# A helical minibinder against a bacterial ArsR-family regulator

An arginine stood out from the alanines and methionines at one end of the binding site, offering a long aliphatic stem and a positive charge. It belonged to the target, a bacterial transcriptional regulator of the ArsR family.

Target sequence: MTPLAPTDAEEMRSHATDAAQLLKAMANEKRLMILCMLAGGEQAVSDINAGMELSQSALSQHLAVLREEGLVQTRRSAQTIYYSLSPGPVQDIIAVLHRIYCVAP

Starting 71-residue minibinder: SNFYFFSEKEKEFFKELGELLEKLADRIKEIIEKFEKLLAEGNSKEAIEQFIKDMAEVAQILIDFLEEKAQ

All structures and binding effects described here were computed, and experiments would be needed to confirm them. Each candidate was made from, and compared with, the best design so far, called the parent. Edited residues belong to the binder, and the residues they contact belong to the target.

## The hydrophobic face and its borders

The first candidate, Leu21Trp, enlarged a first-helix leucine that lay against target Met26, Ala27 and Leu32. This form was predicted to grip the target far less tightly. No reliable bound arrangement emerged, suggesting that the indole was too large for the space.

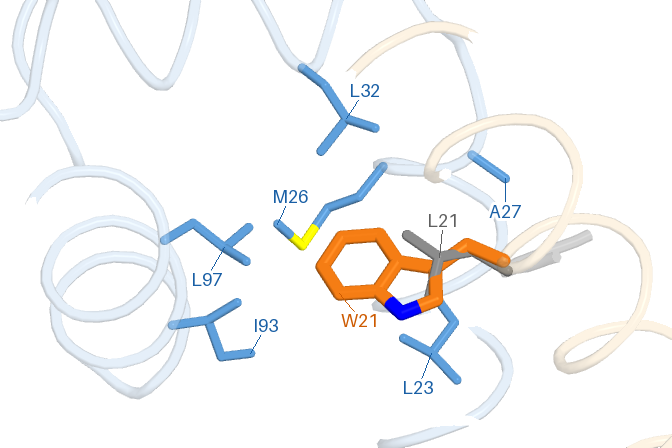
Leu21Trp, with the old side chain gray, the new one orange, and target residues including Met26, Ala27 and Leu32 blue. The close-ups each come from a single predicted structure, whose polar contacts are dashed; the text follows the consensus of the predictions, so the two can differ.

In Tyr4Val/Phe6Met/Gly18Thr/Ile28Phe, the main contacts at stake were those of Phe6 with target Met33, Cys36 and Met37, and Ile28 with Ala16 and Ala20. The candidate fell far short of the parent in predicted binding. It could not be placed confidently; crowding at position 18 or 28 was one possible cause.

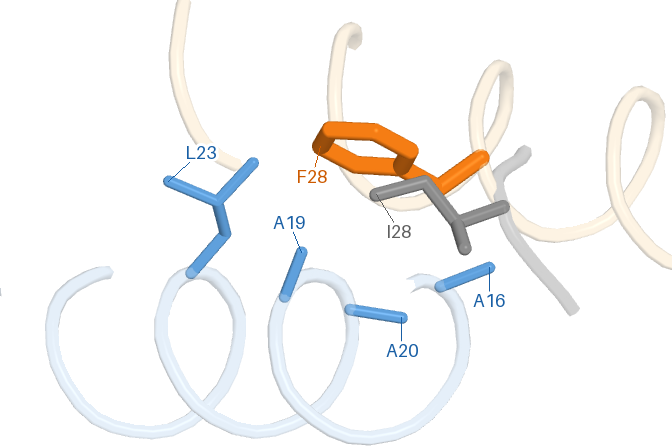
Ile28Phe near target Ala16, Ala19, Ala20 and Leu23.

Ile48Val shortened a second-helix residue resting on target Leu4 and Met12. What it produced was essentially unaltered computed binding. Valine reached both partners, so the missing carbon appeared dispensable.

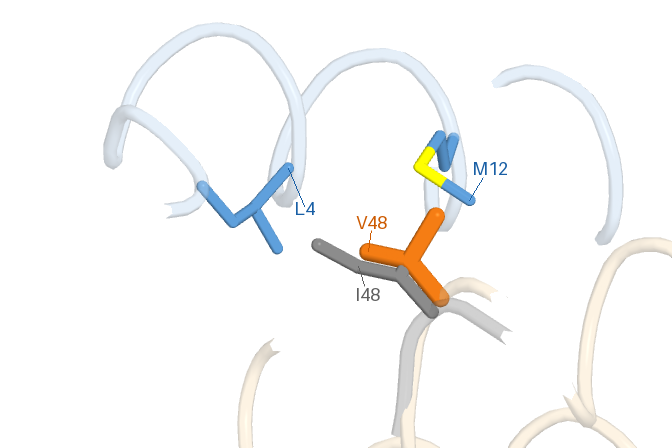
Ile48Val beside target Leu4 and Met12.

Glu22Tyr replaced a salt-bridge partner of target Lys24. The tyrosine form was expected to hold on about as tightly as the parent. Its ring lay against Lys24 and Ala27, perhaps compensating for the lost charge pair.

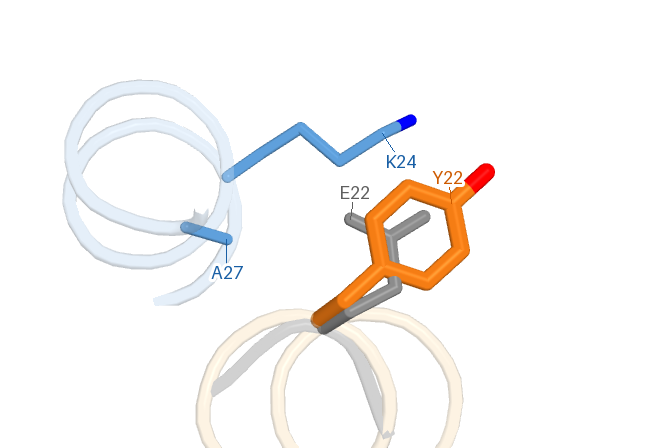
Glu22Tyr with target Lys24 and Ala27.

Phe14Ile/Phe51Leu removed rings that covered, respectively, target Glu29, Leu32, Met33 and Cys36, and Met12 and Ala16. This binder was predicted to underperform the parent. Ile14 no longer reached Cys36, Leu51 lost Ala16, and salt bridges to target Glu53 and Lys24 disappeared. Reduced coverage probably contributed, although neither edit was isolated.

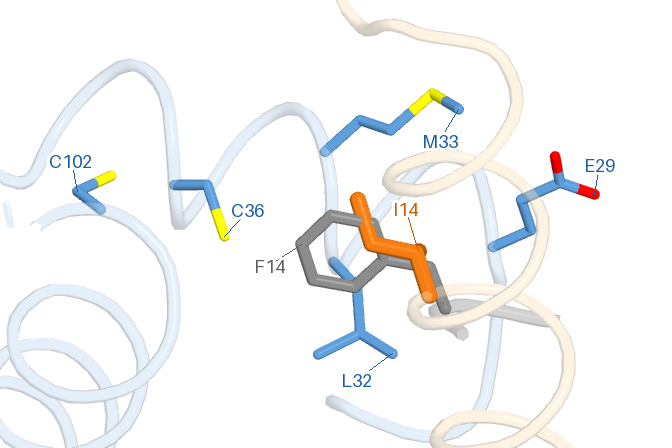
Phe14Ile near target Glu29, Leu32, Met33 and Cys36.

Glu22Trp/Ile28Met/Leu66Trp/Lys69Tyr altered the partners of target Lys24, Ala16 and Ala20, along with peripheral second-helix positions. The result was weaker modelled binding. Trp22 met Lys24 and Ala27, and Trp66 reached Ile100, while Met28 traded Ala16 for Ala19. Added aromatic surface apparently did not guarantee a better fit.

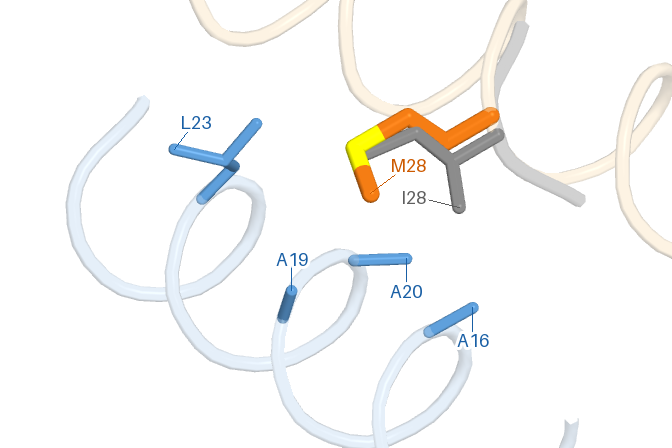
Ile28Met near target Ala16, Ala19 and Ala20.

Met55Trp enlarged a residue with no persistent target contact. The predicted grip loosened. Tryptophan did reach target Ala16 and Ala19, but its bulk may have disturbed the neighbouring packing.

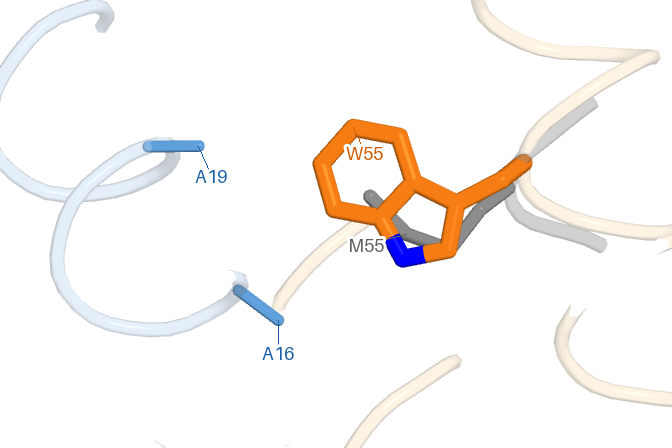
Met55Trp beside target Ala16 and Ala19.

## Around target Arg13 and Lys24

Tyr4Trp/Leu21Ser/Ile28Val/Glu36Lys changed a loop residue, trimmed side chains facing target Leu32 and Ala20, and reversed the charge paired with Arg13. In the calculations, it greatly underperformed the parent. Val28 kept its partners, but Ser21 lost Leu32 while gaining Leu23, and Lys36 could not form the salt bridge. Lost hydrophobic burial and charge repulsion were both plausible causes.

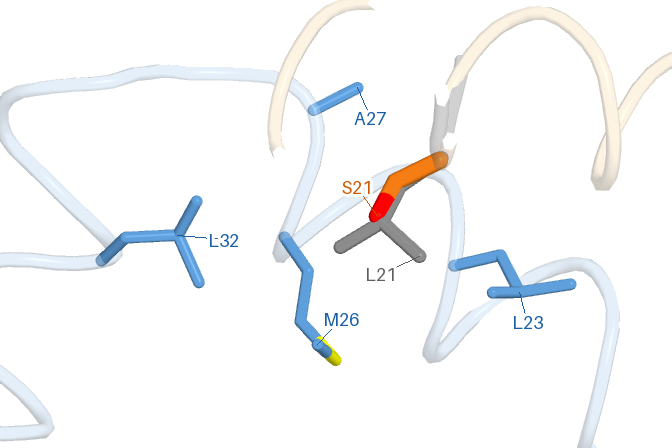
Leu21Ser among target Leu23, Met26, Ala27 and Leu32.

Glu36Asp shortened the acid paired with target Arg13. What this produced was tighter predicted binding, and the candidate became the parent. The salt bridge persisted, while binder Ile28 gained target Ala19 and binder Lys69 met Tyr101. The shorter link may have let the helices settle differently.

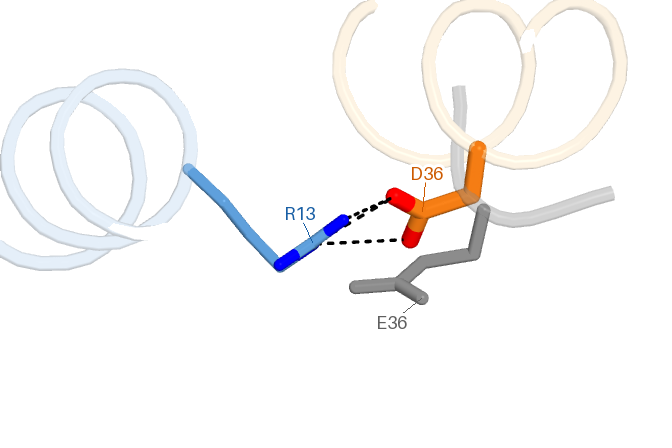
Glu36Asp beside target Arg13.

Asp26Asn/Lys45Gln neutralized residues that lacked stable target contacts. This form was predicted to grip more tightly and was carried forward. Neither amide engaged the target steadily, so the contacts left the gain unexplained.

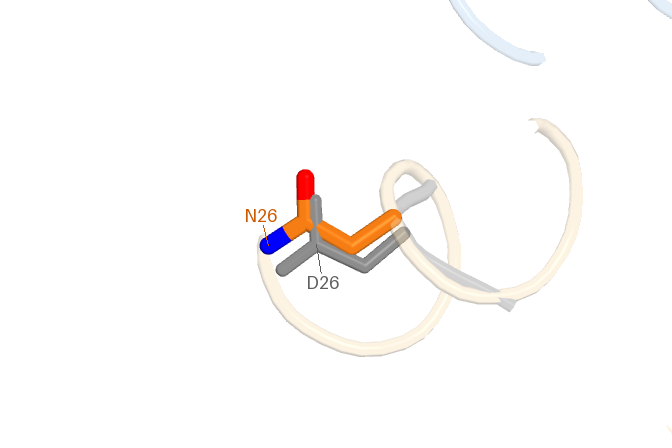
Asp26Asn, with no target residue close enough to be drawn.

Phe5Met/Glu22Asp/Asp36Asn/Leu39Ile removed the charge opposite target Arg13 and changed residues that at most grazed the target. The binder underperformed its parent in modelled binding. Asp22 formed a salt bridge with Lys24 and Ile39 met Leu4, but Asn36 offered Arg13 only a hydrogen bond, a loss that may have outweighed those gains.

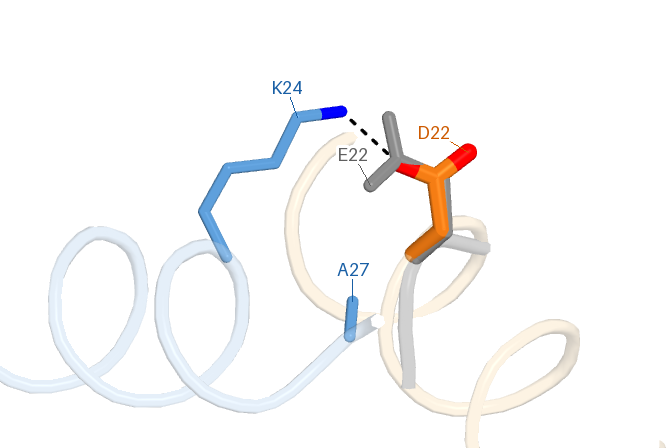
Glu22Asp with target Lys24 and Ala27.

## The two ends of the interface

Tyr4Ser removed a loop ring that had no lasting contact in this parent. Computed binding stayed about the same. Serine only brushed target Glu53, consistent with a peripheral position.

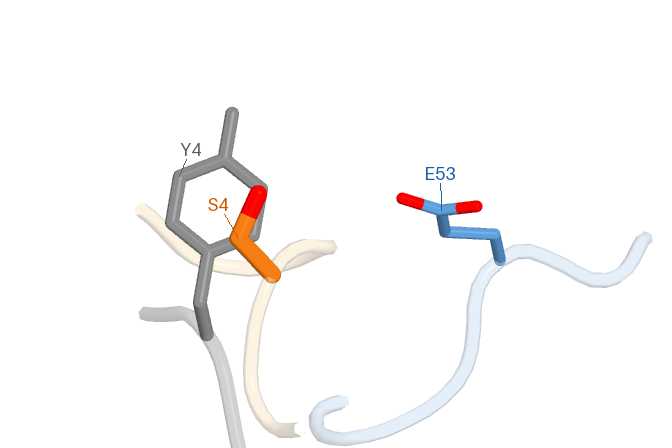
Tyr4Ser near target Glu53.

Next came Phe5Ile/Lys11Gln/Lys29Asn/Phe51His. Phe5 had no steady partner, Lys11 paired with target Glu53, Lys29 lay near Lys24, and Phe51 covered Met12 and Ala16. This form had a tighter predicted grip and became the parent. Gln11 rested on Met33, His51 kept Met12, and binder Met55 reached Ala16. Relief of repulsion from target Lys24 may have helped, but no edit was tested alone.

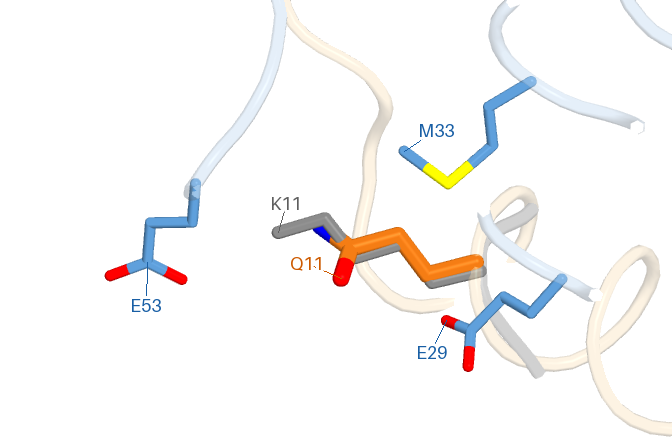
Lys11Gln with target Glu29, Met33 and Glu53.

Phe35Leu/Asp36Glu replaced the ring on target Ala9 and Met12 and restored the longer acid opposite Arg13. The binder was predicted to perform like the parent. Leu35 shifted to Arg13, the salt bridge survived, and binder Leu39 took up Ala9. The earlier advantage of aspartate may have been offset, or may have depended on context.

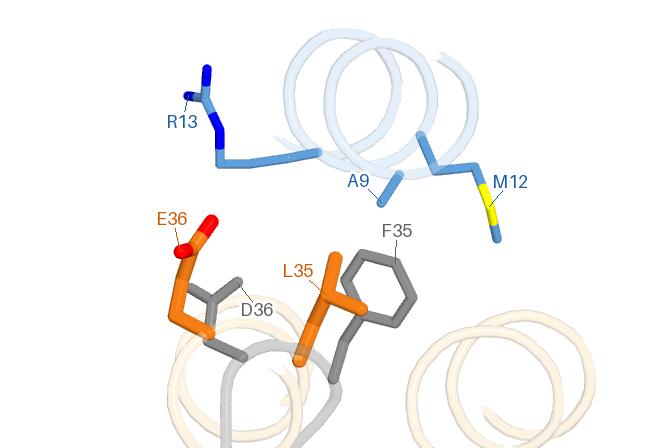
Phe35Leu/Asp36Glu near target Ala9, Met12 and Arg13.

Phe3Asn/Glu10Gln changed residues that skimmed target Ala50 and Gly51 and leaned on Tyr101, respectively. What followed was little change in expected binding. Asn3 had no steady contact, while Gln10 hydrogen-bonded to the Tyr101 backbone, suggesting a tolerant edge.

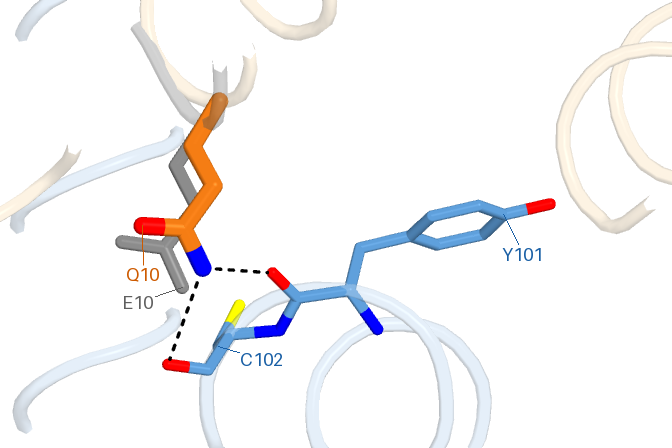
Glu10Gln beside target Tyr101 and Cys102.

Glu10Gln/Leu24Ile/Phe35Tyr/Lys69Leu involved the contact with target Tyr101, a faint one with Leu23, the ring on Ala9 and Met12, and an unengaged lysine. This form was predicted to grip far less tightly. Ile24 settled against Leu23, while Tyr35 left its predecessor's partners for Arg13. The hydroxyl may have suited that nonpolar patch poorly, though branching at position 24 could also have strained the helix.

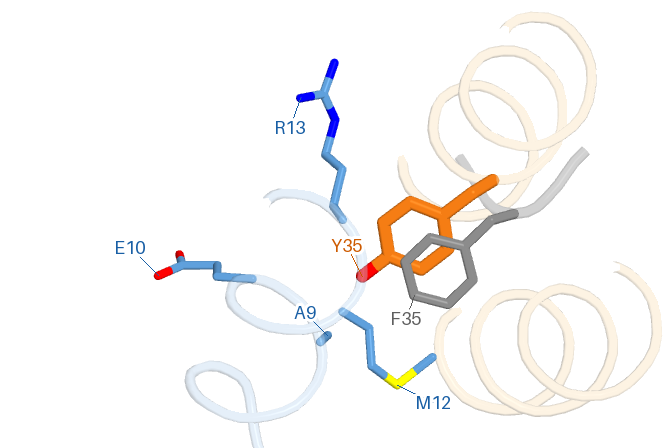
Phe35Tyr near target Ala9, Glu10, Met12 and Arg13.

Glu10Gln/Gln45Glu/Ile48Val/His51Phe altered neighbours of target Tyr101, Met1, Leu4 and Met12. The binder roughly matched the parent in computed binding. Glu45 lay against Met1 and Phe51 regained Ala16, suggesting that His51 was not essential to the earlier gain.

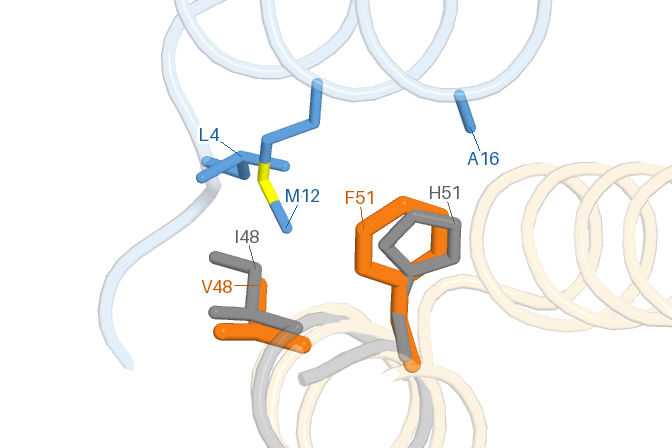
Ile48Val/His51Phe with target Leu4, Met12 and Ala16.

Gln11Arg put a positive charge back on the position touching target Met33. It left predicted binding about the same. Arginine only grazed Glu29, Met33 and Glu53, apparently finding no stable salt bridge.

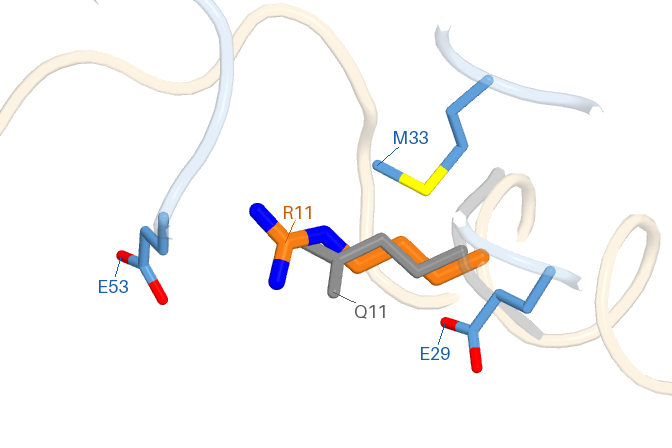
Gln11Arg near target Glu29, Met33 and Glu53.

## The interface as a whole

The best design carried Phe5Ile/Lys11Gln/Asp26Asn/Lys29Asn/Glu36Asp/Lys45Gln/Phe51His. It was predicted to bind far better than the starting design, with a confidently modelled interface.

Final sequence: SNFYIFSEKEQEFFKELGELLEKLANRINEIIEKFDKLLAEGNSQEAIEQHIKDMAEVAQILIDFLEEKAQ

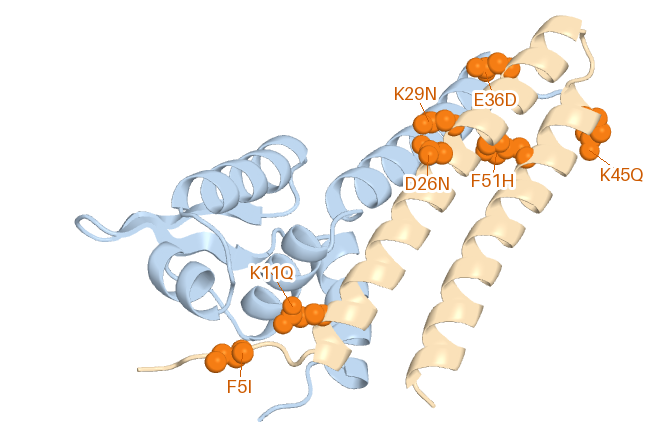
The final complex, with the target pale blue, the binder pale orange, and side chains differing from the start as orange spheres.

The predictions favored a closely fitted hydrophobic face: binder Phe6 and Phe14 over target Met33 and Cys36, Leu17 and Leu21 against target Leu32, and Ile28 and Ile32 along the alanine-rich target helix. Near target Met12, they accepted phenylalanine or leucine at binder position 35, isoleucine or valine at 48, and histidine or phenylalanine at 51. They also favored an acid, preferably aspartate, at position 36 opposite target Arg13, and neutral amides at 11, 26, 29 and 45, although those amides were introduced only in combinations.

The clearest edits to avoid were tryptophan at binder positions 21 and 55. Combined edits argued, less certainly, against serine at 21, aliphatic replacements for the rings at 14 and 51, longer or bulkier residues at 28, tyrosine at 35, and loss of the negative charge at 36.